The target is a START-like domain-containing protein from Spirosomataceae: MTKHKFVTEFPFKTSPKVLFNYINSAGGLQQWFANHVSIDSDQNYIFEWDETLHKATHVSRPGKSARFDFLDADEGNSLEFKLILGELDGSTYLRISDTSDNDDDDELQDLWEGLISDLKDIVGG

The starting design is a helical minibinder of 86 residues: NEEEKEKKIEEIFKEIDEAEKETQKFMQIMMLAFQYRAIKAIEEGESEEELRESFEALRRRFRSYMEYMREELEELLEELEKILKA

The site lies mostly on the target's strands, where Thr57 and Val59 sit among charged residues, including Arg61, Lys64, Arg67, Glu80, Lys82 and Arg95. Asp42 and Leu71 contribute from loops. The binder meets this surface mainly with its second helix, with some contacts from its first. Every structure and every effect on binding described here comes from computation, not experiment.

What is Y68M likely to do to binding? Likely enhance it. On the binder's second helix, Tyr68 rests against the target's Val59, Arg61, Arg67 and Glu80 and hydrogen bonds to Ser65 and Glu80. Methionine gives up those bonds but keeps the packing and adds the target's Ser60. Its flexible chain may fit this patch better than a rigid ring. This design becomes the current lead.

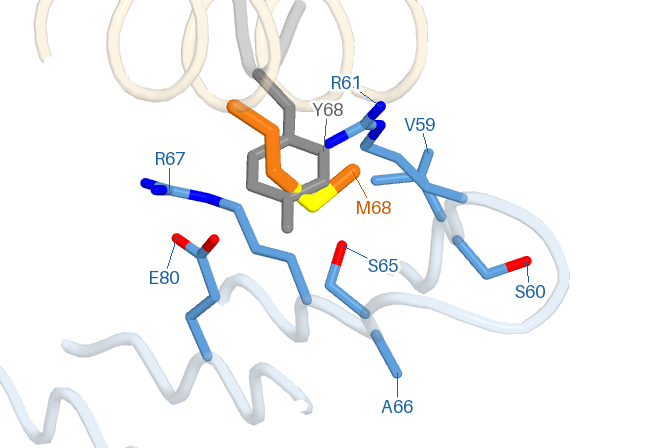
Y68M among the target's Val59, Ser60, Arg61, Arg67 and Glu80, with the old side chain gray, the new one orange and target residues blue. Dashes in these pictures mark polar contacts in a single prediction; a bond that most other predictions lack is treated as absent in the text.

Does E22Q help or harm binding? It harms it, by prediction. Glu22, on the binder's first helix, forms a salt bridge with the target's Arg61. Glutamine still touches that arginine but offers only a neutral hydrogen bond, so the charge appears to matter. The current lead keeps Glu22.

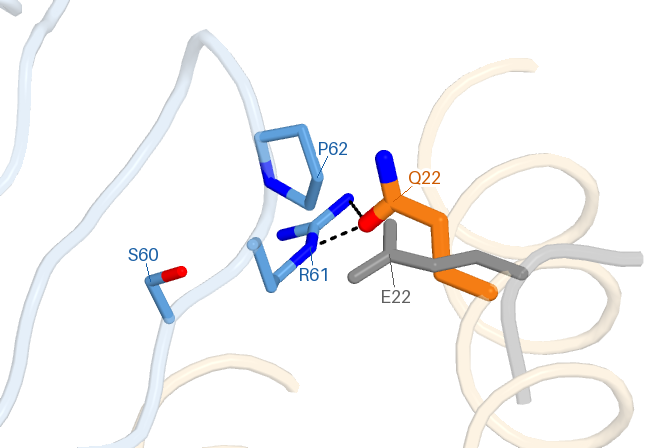
E22Q beside the target's Ser60, Arg61 and Pro62.

Does the M69L variant bind more tightly or more loosely than the current lead? More loosely, in the model. The binder's Met69, on the second helix, leans on the target's Arg61, while leucine makes no lasting contact. The shorter, branched side chain probably lacks the reach, and Met69 stays.

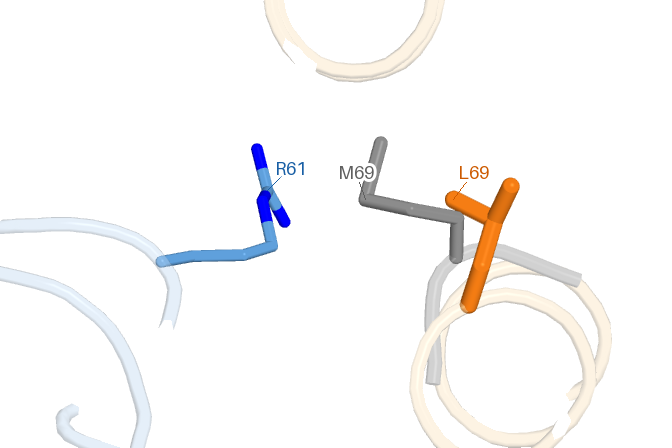
M69L near the target's Arg61.

Would E67A/E72R/E75D help or hurt the interaction? It is predicted to hurt badly. Along the binder's second helix, Glu67 only grazes the target's Arg67, but Glu72 pairs with Arg61 and Lys82, and Glu75 with Lys82 and Arg95. The variant cannot be placed reliably on the target and is dropped. An arginine facing positive residues is a plausible culprit, though the mutations are not tested separately.

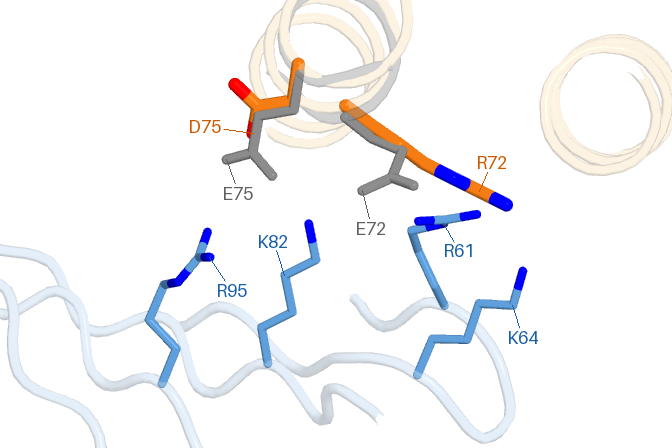
E72R and E75D, laid onto the earlier design's pose, with the target's Arg61, Lys82 and Arg95.

What should E71D/E72Y/E75M do to binding? Likely diminish it sharply. This shortens the binder's Glu71, which pairs with the target's Lys5, and removes the charges that Glu72 and Glu75 present to Arg61, Lys82 and Arg95. Again no dependable binding arrangement emerges. Stripping so much negative charge from this stretch may be the cause, and the current lead stands.

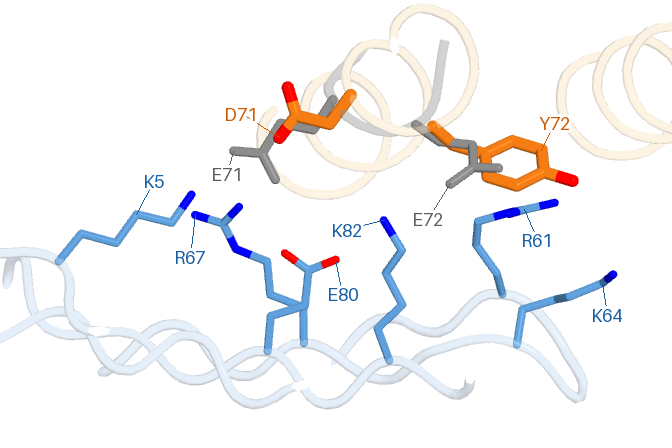
E72Y and E71D with the target's Lys5, Arg61, Arg67, Glu80 and Lys82.

Is E22D a help or a harm to binding? A predicted help. The binder's Asp22 keeps both the packing and the salt bridge with the target's Arg61. Nearby, the binder's Glu71 gains a salt bridge to the target's Arg67, while its Glu72 loses one to Lys82. The shorter acid may let the helices settle more favorably. This design is now the current lead.

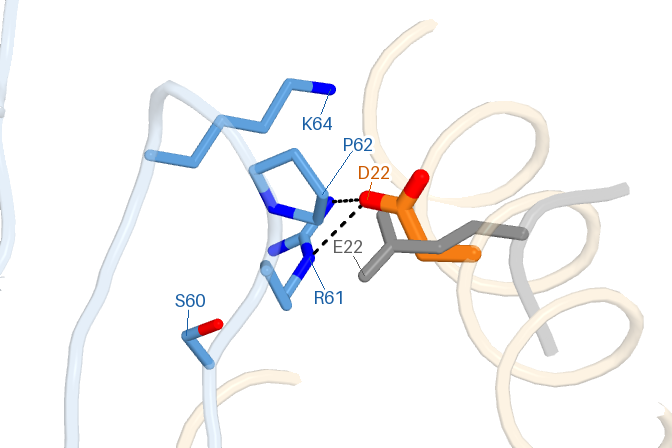
E22D beside the target's Arg61, Pro62 and Lys64.

Does Y65F make binding tighter or looser? Neither; the modelled binding is about the same. Either ring at this position on the binder's second helix lies against the target's Val59 and Arg61, so the hydroxyl seems to add little. Tyr65 stays.

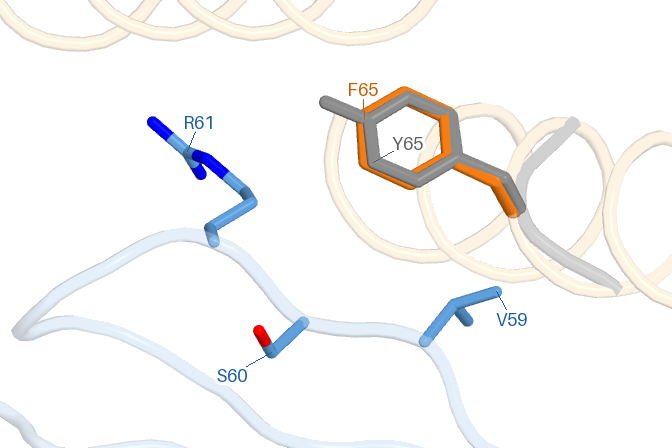
Y65F against the target's Val59, Ser60 and Arg61.

Would M68R help or hurt? It is expected to hurt severely. The binder's Met68 nestles against the target's Val59, Ser60, Arg61 and Arg67, and with arginine there the model finds no convincing fit. A spot that takes tyrosine and prefers methionine probably resists a positive charge between two arginines. Met68 is kept.

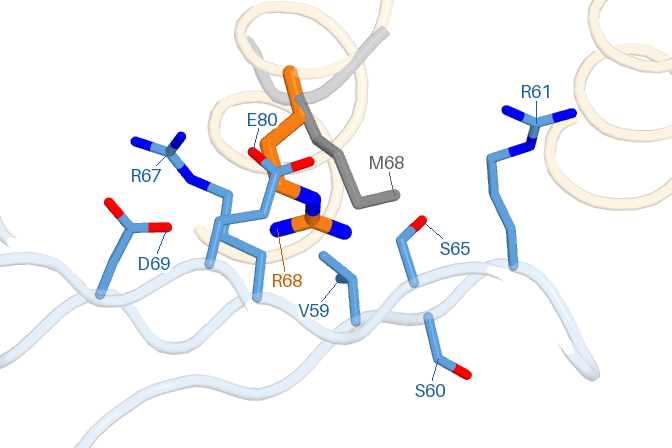
M68R, laid onto the earlier design's pose, among the target's Val59, Arg61, Arg67 and Glu80.

What is A19L/S54H/E72D likely to do to binding? Likely strengthen it. On the binder's first helix, Leu19 packs against the target's Arg61, which alanine hardly reached. On the second, His54 touches and hydrogen bonds to the target's Asp42, where serine made no stable contact. The binder's Asp72 forms salt bridges with both the target's Arg61 and Lys82, where glutamate bridged only to Arg61. Any of these could contribute, and all three enter the current lead.

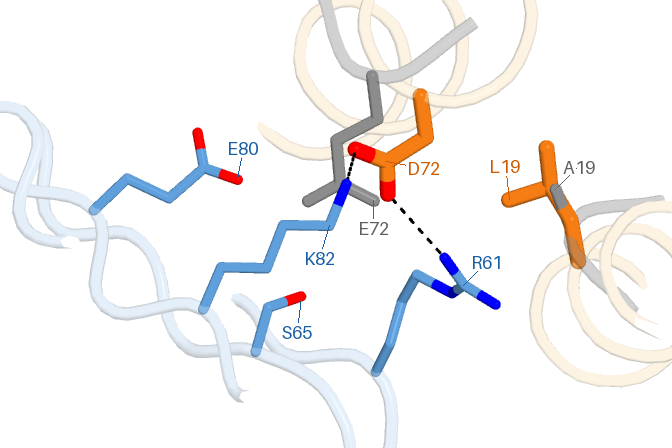
E72D and A19L with the target's Arg61, Ser65, Glu80 and Lys82.

Does K8R help or harm binding? Neither, really, as predicted. Lys8, early in the binder's first helix, has no regular partner on the target, and arginine only brushes Glu87. The position seems too peripheral to matter, so Lys8 remains.

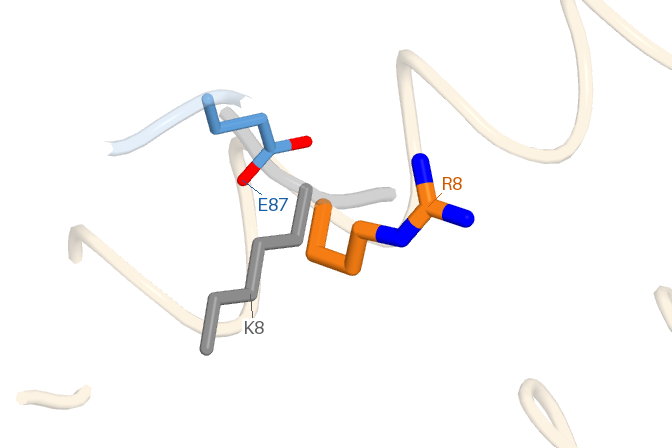
K8R near the target's Glu87.

Does the E15Q/S64R/E75Q variant bind more tightly or more loosely? Far more loosely, the model says. The binder's Ser64 touches the target's Val59 and hydrogen bonds to Asp69. Arginine makes a salt bridge with that aspartate, but also sits close to the target's positive Arg67. Meanwhile, the binder's Gln75 loses glutamate's salt bridges to the target's Lys82 and Arg95, and Gln15 loses a faint contact with Arg61. Each mutation makes the binder more positive, which may suit this site poorly. None is carried forward.

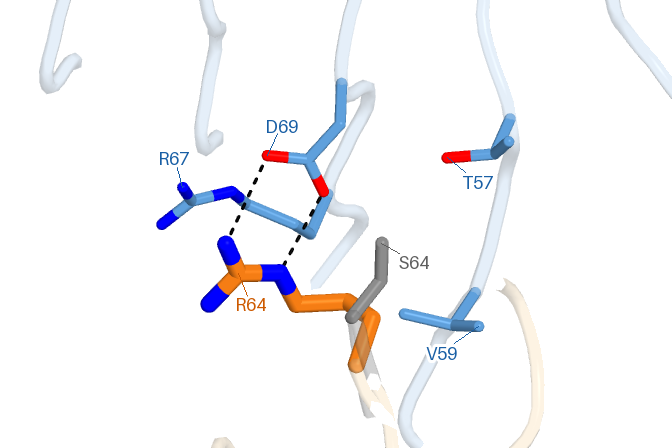
S64R with the target's Thr57, Val59, Arg67 and Asp69.

Would F26Q help or hurt the interaction? It hurts greatly, by prediction. Phe26 reaches from the binder's first helix to the target's Val59, and glutamine does not hold that contact. The binder's Asp22 also loses its packing against the target's Arg61. A polar amide is probably a poor substitute for a ring covering a hydrophobic side chain, and Phe26 stays.

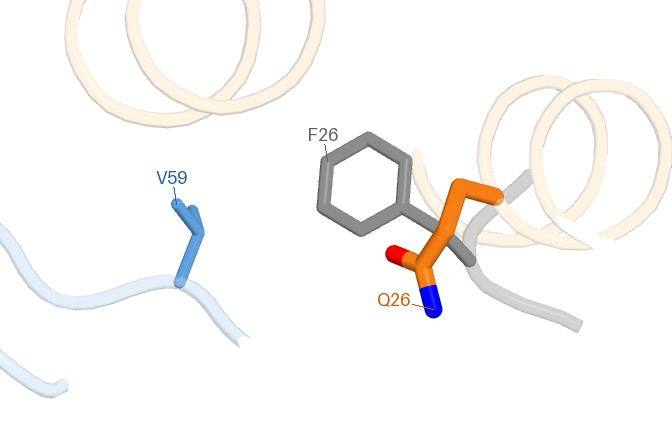
F26Q beside the target's Val59.

What is D22E likely to do to binding? Likely weaken it a great deal. Restoring the binder's original glutamate keeps the salt bridge with the target's Arg61 but loses the packing there. Farther away, the binder's His54 and Ala57 come off the target's Asp42, suggesting that the longer side chain shifts how the whole binder sits. Asp22 is retained.

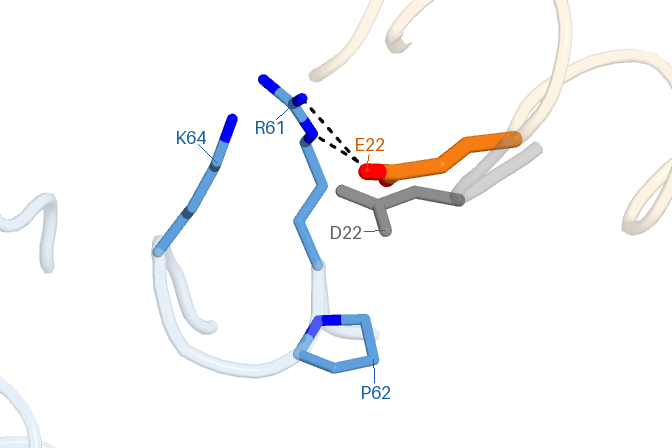
D22E beside the target's Arg61, Pro62 and Lys64.

Is R60D helpful or harmful to binding? Neither, in the model. Arg60, on the binder's second helix, lies against the target's Thr57 and Leu71, which aspartate scarcely reaches. That packing may be worth little, or a new hydrogen bond from the binder's Ser64 to the target's Thr57 may offset its loss. The current lead keeps Arg60.

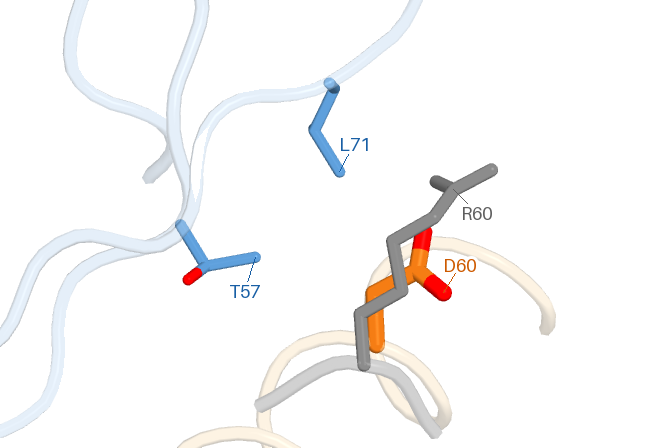
R60D with the target's Thr57 and Leu71.

Does E11A tighten or loosen binding? Neither; it is predicted to bind about as well. Glu11, on the binder's first helix, only skims the target's Glu87, and alanine has no lasting contact. Removing such a marginal meeting of like charges apparently gains nothing, so Glu11 stays.

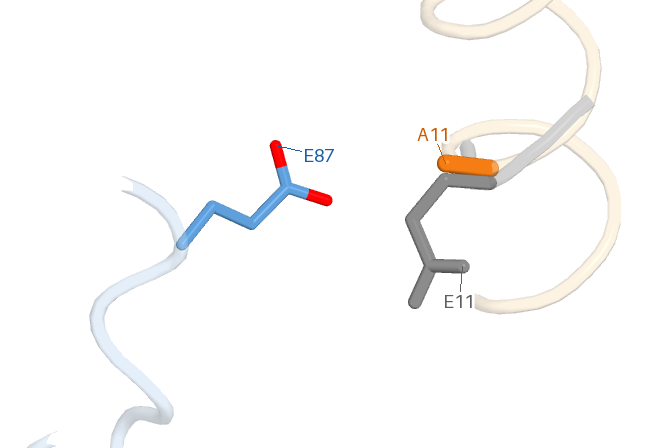
E11A near the target's Glu87.

Would D72Q help or hurt? Neither is expected. The binder's Asp72 has salt bridges to the target's Arg61 and Lys82 but sits near the negative Glu80. Glutamine instead hydrogen bonds to Arg61, Ser65 and Glu80 and rests against Lys82. New bonds and less repulsion plausibly balance the lost charge pairs. Asp72 remains, though its charge looks dispensable.

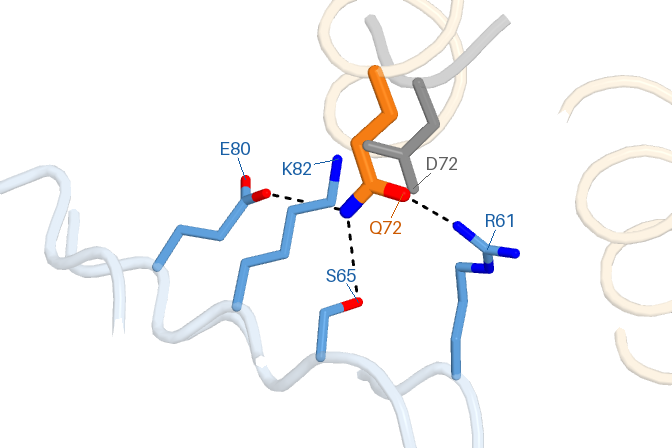
D72Q among the target's Arg61, Ser65, Glu80 and Lys82.

What is Y65L likely to do to binding? Likely nothing. Leucine at the binder's position 65 keeps tyrosine's contact with the target's Val59 and loses the one with Arg61, while the binder's Asp22 gains a salt bridge to the target's Lys64. Since phenylalanine also serves, covering Val59 seems more important than having a ring. The current lead is unchanged.

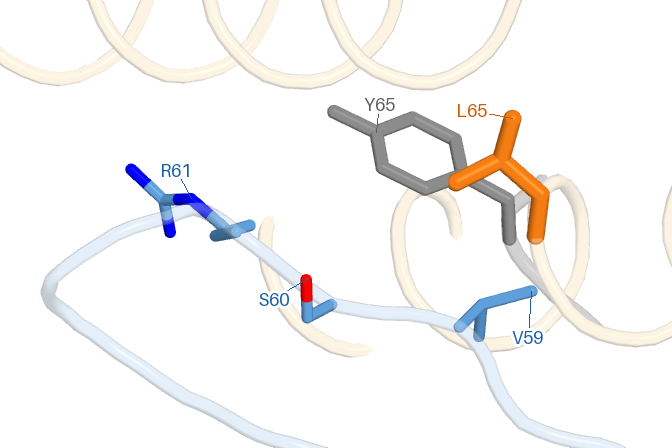
Y65L against the target's Val59, Ser60 and Arg61.

Does Q28E/H54S/R61M help or harm binding? It harms it, by prediction. The binder's position 28 has no firm target contact either way. Serine at 54 gives up histidine's hold on the target's Asp42, and the binder's Ala57 loses that contact too. The binder's own Arg61 packs against the target's Gln43 and Thr57, whereas methionine only grazes His58 and Val59. Loosening this end of the interface is the likely cause, though no single mutation can be blamed. The design is set aside.

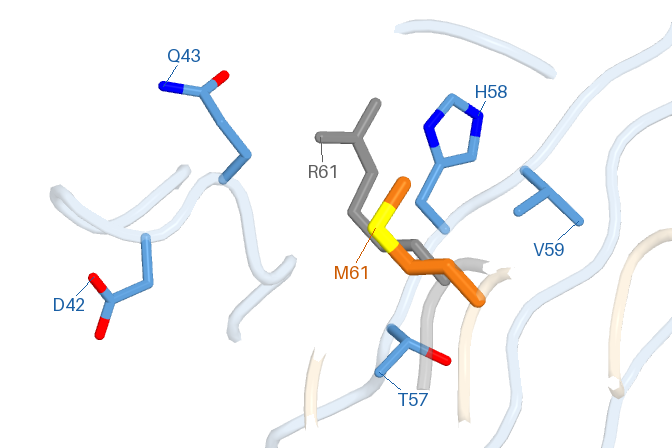
R61M with the target's Asp42, Gln43, Thr57, His58 and Val59.

The best design overall carries A19L/E22D/S54H/Y68M/E72D. Its modelled interface is confident, and it is predicted to bind far better than the starting design.

Its sequence is: NEEEKEKKIEEIFKEIDELEKDTQKFMQIMMLAFQYRAIKAIEEGESEEELREHFEALRRRFRSYMEMMREDLEELLEELEKILKA

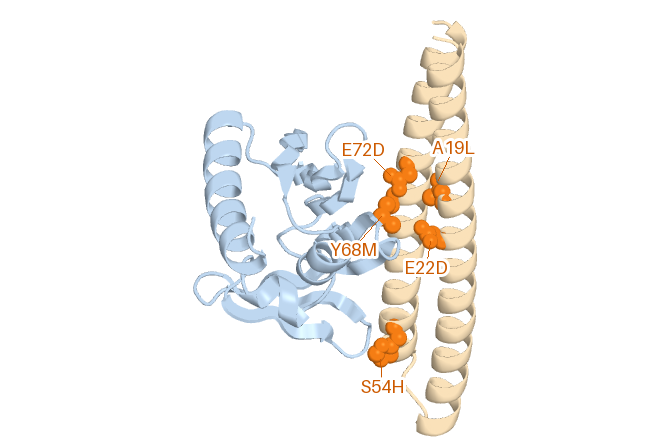
The whole final complex, with the target pale blue, the binder pale orange and the side chains that differ from the start as orange spheres.

So what does this target want from a binder? The predictions favor hydrophobic cover over the target's Val59 and along its Arg61. On the binder, that means phenylalanine at 26, methionine at 68, and tyrosine, phenylalanine or leucine at 65, with methionine preferred to leucine at 69.

Around that patch, they favor acids facing the target's positive residues. The clearest case is a short acid at binder position 22, where aspartate beats glutamate and glutamate beats glutamine. The binder's Glu71 and Glu75 pair with the target's Arg67, Lys82 and Arg95, though neither is tested alone, and position 72 takes aspartate or glutamine about equally. The binder's Leu19, against the target's Arg61, and His54, against Asp42, are supported only as parts of combined changes. Binder positions 8, 11 and 60 tolerate the swaps tried.

The predictions argue against glutamine at binder position 26, arginine at 68, and combinations that strip negative charge from the second helix where it faces the target's arginines and lysines.